The starting design was a 122-residue nanobody against the archaeal large ribosomal subunit protein uL29. It sat with CDR2 across helical surfaces of the target and the loop between them, and with CDR3 alongside.

Target sequence: MPILRMSQIREMSREDQERRLEEFRTELSKVKTMIKAGGSIENPGRVKALKKTIARVLTVMREEELAS

Starting nanobody: DVQLVESGGGLVQPGGSLRLSCAASGFTSPITAMGWFRQAPGKEREFIGAILAASGITFYAVSVKGRFTISRDNSKNTLYLQMNSLRPEDTAVYYCAATTNPYRGIFDADYWGQGTLVTVSS

A model of the two together, with the target as the first chain:
């Protein structure tokens, strides 16, 4: 199940898109640090979903820039 | 006042199950991570597991993986710990922790509960 769908991201203001992107990037950094430290991560599918969500936000932001 | 209040502790037989709750109240900033720790008598506090608020990614200590499940009800600001297949070595005071700083991990949490005692004994 995705964290955010494309339609949800498109409904957000640019300010909200940027805020959510920073939240997700910060969480991905925490996940990467835990993996490097040898920590136990239970839901690798959620890590993949997080990476996909970041990509979706960036895609929508680029689309909106090209359309303006 | 910011508070984390644990509940649901008690006496349970080996192999049994128990569900702990941690109610968060008084927070003016969004919680970014929550987690569970435990401390047995004479031992250092041990990490049990955590959940990241935005992604829902969970982490578990190896000692509890597959037996314990963390979940969170965002609408109630409540963290849960479902404990299954309990063993005598799970006996401890269980603490809830939280942070509102997006750049801190749960090991550096700003807020801690008072704890709830879990005893696993025949």

All structures and changes in binding described here were computed, not measured. Numbering runs sequentially along each chain and follows no antibody scheme.

In CDR2, the backbone of Ala53, Ala54 and Ser55 hydrogen-bonded to target Glu27, with Leu52 resting against it. Binder Ile57 lay among target Val31, Arg46, Val47 and Leu50, while binder Thr58 and Tyr60 paired backbone to backbone with the target loop. CDR3 reached target Glu22, Thr26 and Lys30. Each variant was compared with its parent, the best design up to that point.

## Ala54 in CDR2

Changing alanine 54 to tyrosine left predicted binding about the same. The residue kept its contacts with target Phe24 and Glu27 and also reached Glu23. There was apparently room for a ring but little to gain, and alanine stayed.

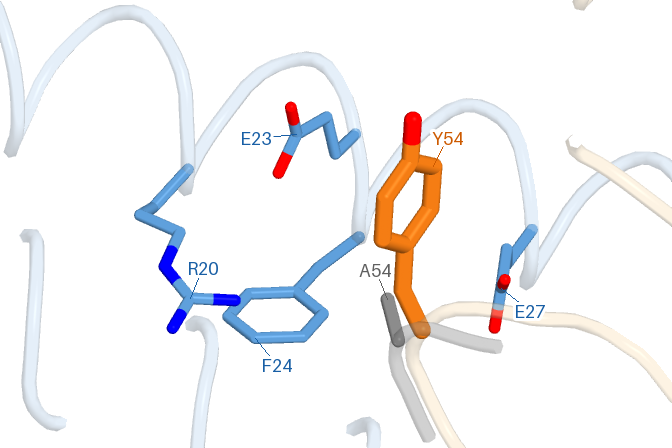
Alanine 54 (gray) to tyrosine (orange), with target Arg20, Glu23, Phe24 and Glu27 in blue. Each close-up shows one of several predicted models, with close polar atoms joined by dashes; the text counts only contacts that most of the models share.

## Gly56 in CDR2

Glycine 56 to isoleucine was predicted to bind much like the parent and was not kept. Glycine had grazed target Asn43 and Arg46, and isoleucine only brushed Arg46. Nearby, binder Ala54 lost its packing against target Glu27, and binder Thr58 a hydrogen bond to target Asn43.

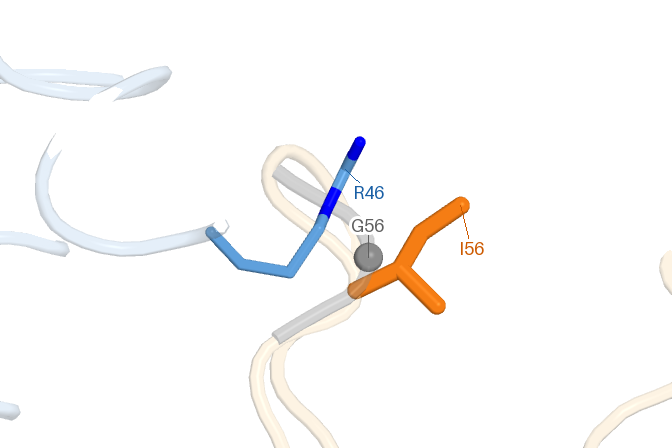
Glycine 56 to isoleucine, beside target Arg46.

## Leu52 in CDR2

With leucine 52 changed to proline, the nanobody was predicted to bind worse. Leucine had rested on target Glu27, whereas the variant could not be placed reliably. Proline restricts the backbone and may have disturbed the turn that holds that glutamate.

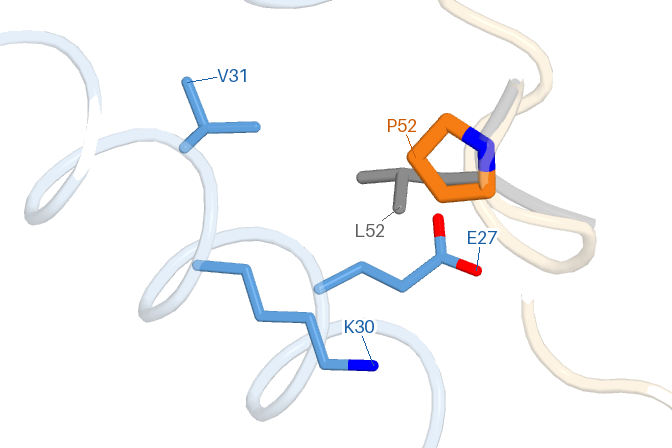
Leucine 52 to proline, laid onto the parent's pose, with target Glu27, Lys30 and Val31.

## Asn101 in CDR3

Asparagine 101 to threonine made no real difference to predicted binding, so the parent stood. Both side chains merely skimmed target Lys30. Binder Thr58 again lost its side-chain hydrogen bond to target Asn43, which suggests that this bond mattered little.

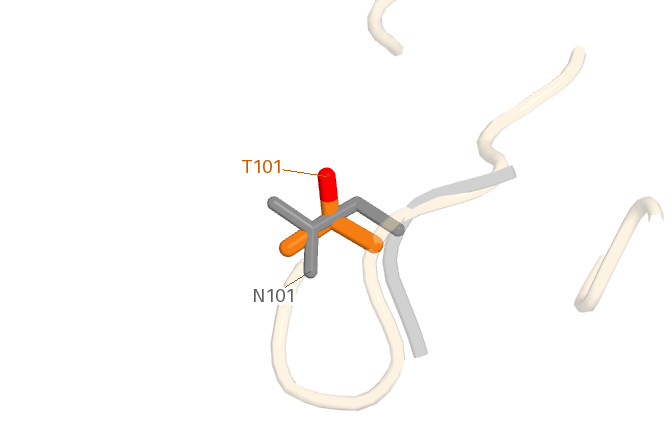
Asparagine 101 to threonine, with no target residue near enough to draw.

## Thr32 in CDR1

Threonine 32 to arginine was predicted to bind about equally well and was set aside. Threonine lay at the fringe of target Glu27 and Lys30. Arginine extended toward Glu23 as well, but engaged none of them closely.

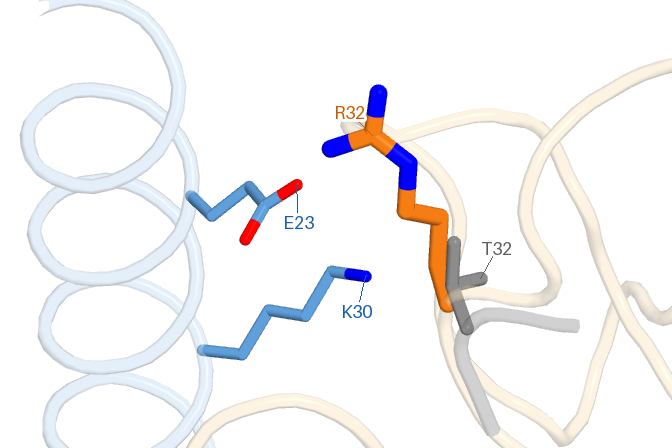
Threonine 32 to arginine, with target Glu23 and Lys30.

## Pro102 in CDR3

Proline 102 to methionine was predicted to bind better, and this variant became the parent. The backbone hydrogen bond to target Lys30 survived, and the side chain now lay against target Glu22 and Glu23. A long, flexible methionine can cover the carbon stems of glutamates, which plausibly explains the gain. It came despite the loss of the side-chain bond from binder Thr58 to target Asn43.

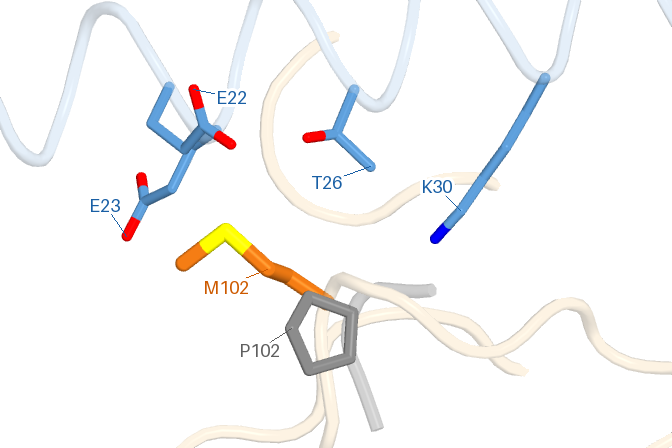
Proline 102 to methionine, with target Glu22, Glu23, Thr26 and Lys30.

## Valine at 52

Predicted binding became far worse when leucine 52 was changed to valine. In this parent leucine spanned target Glu27 and Lys30, but the shorter valine reached only Glu27. The lost reach probably contributed, and new packing of binder Phe107 against target Met34 did not compensate.

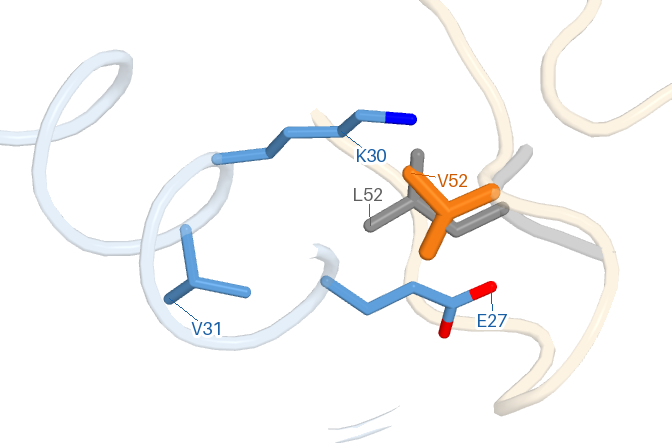
Leucine 52 to valine, with target Glu27, Lys30 and Val31.

## Aspartate at 102

The substitution of methionine 102 to aspartate gave a variant predicted to bind far worse. No dependable pose emerged, so its contacts could not be read. Methionine had lain against target Glu22 and Glu23, and a carboxylate there would likely be repelled.

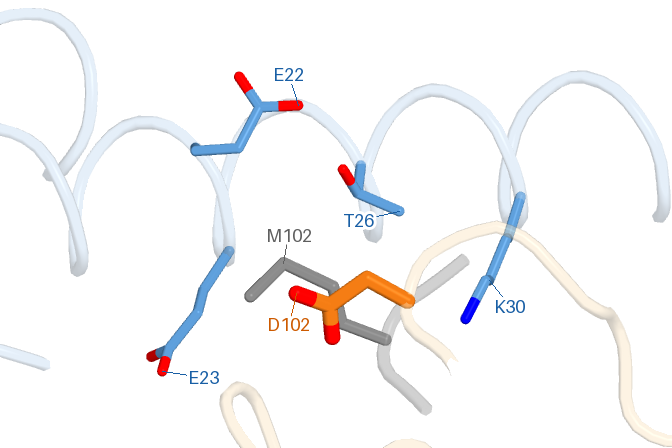
Methionine 102 to aspartate, with target Glu22, Glu23, Thr26 and Lys30.

## Isoleucine at 52

Leucine 52 to isoleucine was predicted to bind worse, and leucine remained. Like valine, isoleucine kept target Glu27 and lost Lys30, while binder Phe107 picked up target Met34. Since leucine and isoleucine are isomers, shape seems to matter here, with branching next to the backbone a poorer fit.

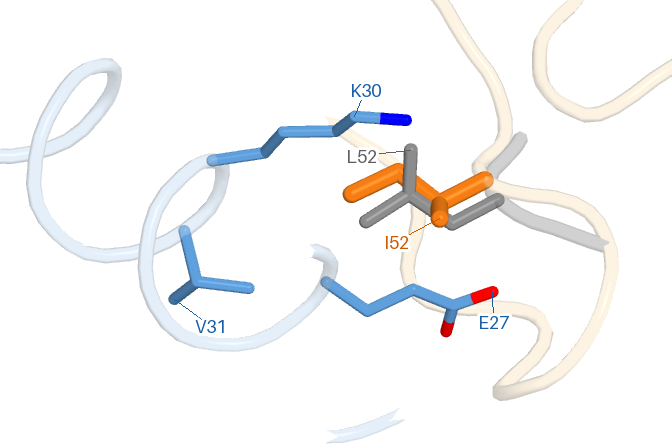
Leucine 52 to isoleucine, with target Glu27, Lys30 and Val31.

## Ser55 in CDR2

For serine 55 to methionine, predicted binding was essentially unchanged, and serine stayed. Methionine kept the backbone bonds to target Glu27 and Arg46 and extended the packing from Leu50 to Met1 and Ala49. Binder Gly56, Thr58 and Phe107 gained contacts too. Losing the serine hydroxyl's bond to Glu27 may have offset these additions.

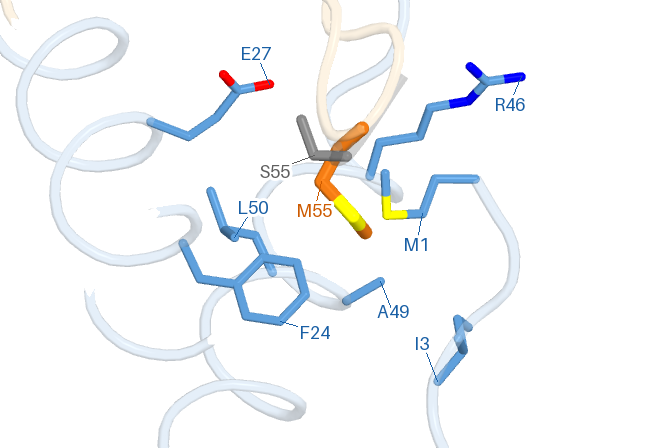
Serine 55 to methionine, with target residues including Met1, Glu27, Arg46, Ala49 and Leu50.

## Ile57 in CDR2

When isoleucine 57 was changed to lysine, the design was predicted to bind far worse. Isoleucine had nestled among target Val31, Arg46, Val47 and Leu50, and the variant had no trustworthy pose. Burying a positive charge in a largely nonpolar patch, next to an arginine, was the likely problem.

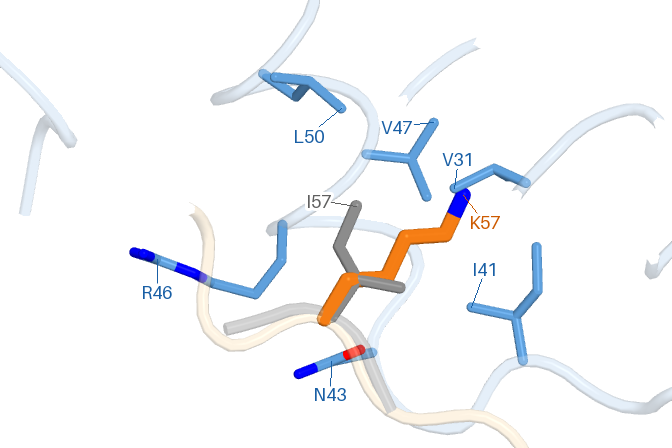
Isoleucine 57 to lysine, laid onto the parent's pose, with target residues including Val31, Arg46, Val47 and Leu50.

## Tyr103 in CDR3

Tyrosine 103 to histidine was predicted to bind worse than the parent. Tyrosine both leaned on target Glu22 and hydrogen-bonded to it, whereas histidine scarcely made contact. The smaller ring was probably too short for either job.

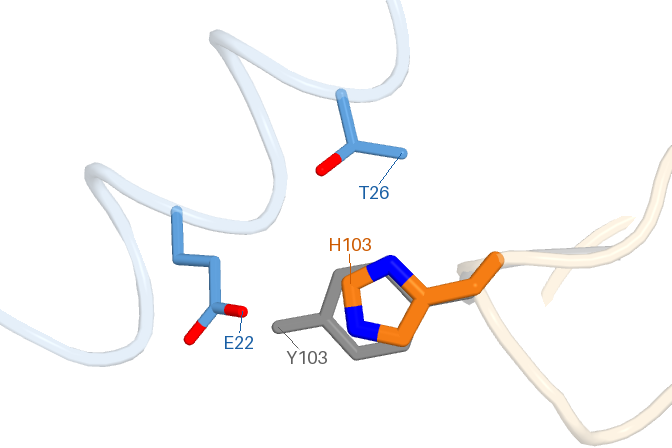
Tyrosine 103 to histidine, with target Glu22 and Thr26.

## Isoleucine at 102

Methionine 102 to isoleucine left predicted binding level, and methionine was retained. Isoleucine held the backbone bond to target Lys30 and the packing against Glu22 but gave up Glu23. Another sizeable nonpolar side chain could apparently do the work.

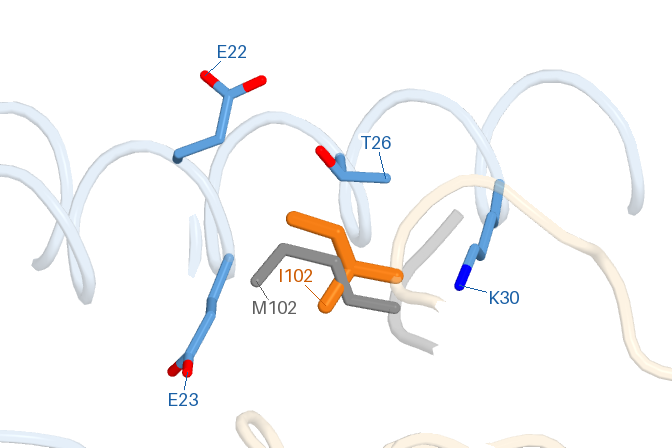
Methionine 102 to isoleucine, with target Glu22, Glu23, Thr26 and Lys30.

## Thr58 in CDR2

Changing threonine 58 to isoleucine gave a variant predicted to bind better, which became the parent. The backbone pairing with target Glu42 persisted and the side chain now packed against that residue, although the backbone bond to Asn43 was absent from this model. Binder Ile57 also gained target Ile41, and binder Phe107 gained target Met34. Threonine's hydroxyl had already lost its bond to the target, so trading it for nonpolar surface probably cost little and improved the fit.

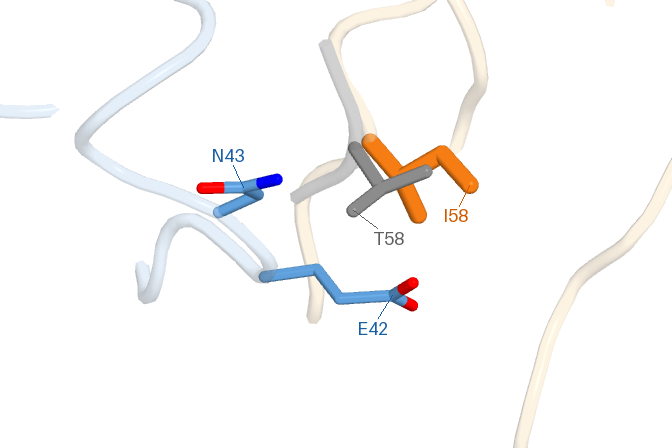
Threonine 58 to isoleucine, with target Glu42 and Asn43.

## Gly105 in CDR3

Glycine 105 to aspartate was predicted to bind better and was carried forward. Both residues only grazed target Lys30, so the contacts do not explain the gain. Longer-range attraction to the lysine or a stiffer CDR3 are possibilities.

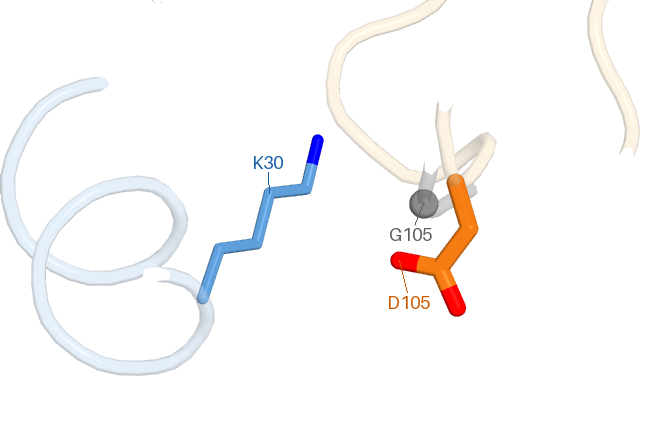
Glycine 105 to aspartate, near target Lys30.

## Leucine at 57

With isoleucine 57 changed to leucine, predicted binding was about the same, and isoleucine stayed. Leucine kept target Ile41, Arg46 and Val47 but lost Val31 and Leu50, and binder Val62 left target Gly38. In possible compensation, binder Phe59 took up Val31 and binder Lys65 hydrogen-bonded to target Ser40 and the Ile41 backbone.

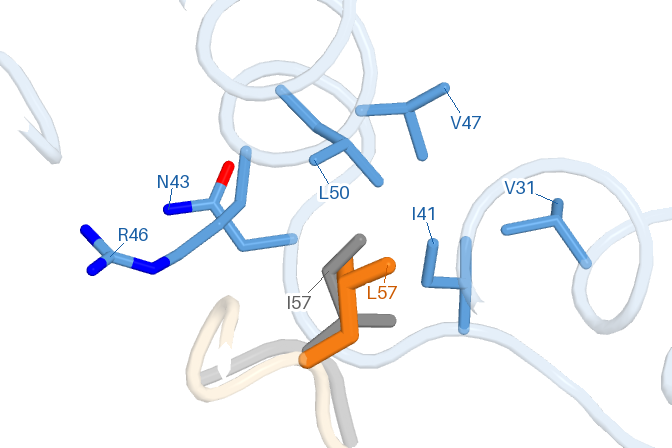
Isoleucine 57 to leucine, with target residues including Val31, Ile41, Arg46, Val47 and Leu50.

## Thr32 revisited

Threonine 32 to arginine, made on the current parent, was predicted to bind no better or worse and was not kept. Where threonine had just brushed target Glu27, arginine packed against Glu23 and formed a salt bridge with it. It also approached target Arg19, and that repulsion may have cancelled the benefit.

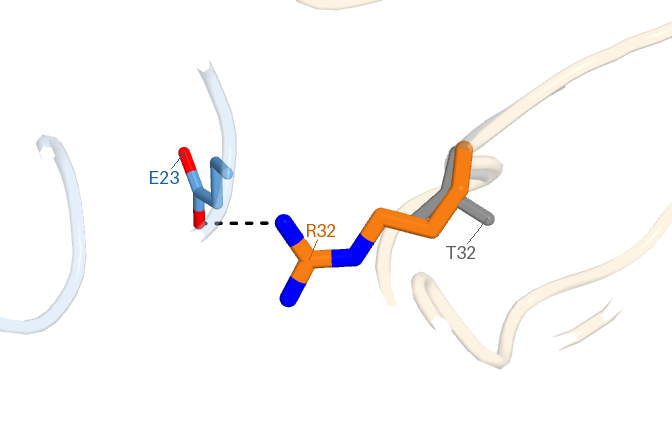
Threonine 32 to arginine, with target Glu23.

## The best design and what the target favors

The best design combined proline 102 to methionine, threonine 58 to isoleucine and glycine 105 to aspartate. It was predicted to bind far better than the start, with a confidently modelled interface.

Best sequence: DVQLVESGGGLVQPGGSLRLSCAASGFTSPITAMGWFRQAPGKEREFIGAILAASGIIFYAVSVKGRFTISRDNSKNTLYLQMNSLRPEDTAVYYCAATTNMYRDIFDADYWGQGTLVTVSS

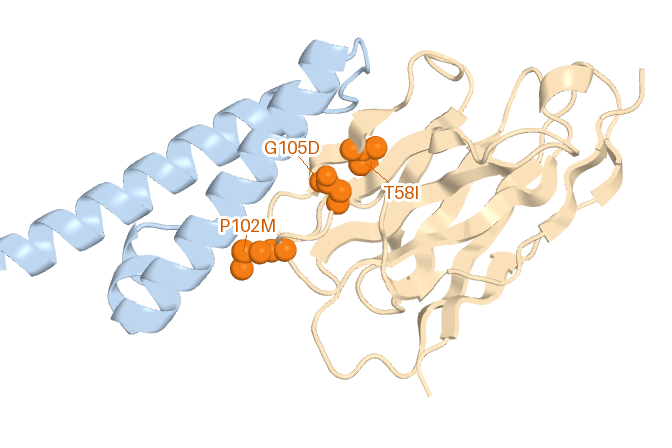
The whole final complex, with the target pale blue, the binder pale orange and the substituted side chains as orange spheres.

The predictions favor a binder whose CDR2 backbone holds target Glu27, and whose residues 58 and 60 pair with the target backbone at Glu42 and Ser40. On that frame they favor leucine at 52 to span target Glu27 and Lys30, isoleucine or leucine at 57 for the nonpolar patch around target Val47, and isoleucine at 58 against target Glu42. In CDR3 they favor methionine or isoleucine at 102 and tyrosine at 103, both on target Glu22, and aspartate at 105 for reasons that remain unclear.

They disfavor proline or beta-branched residues at 52, a positive charge at 57, a negative charge at 102 and the shorter histidine at 103. The larger side chains tried at 32, 54, 55 and 56 brought no predicted advantage, even where they added contacts.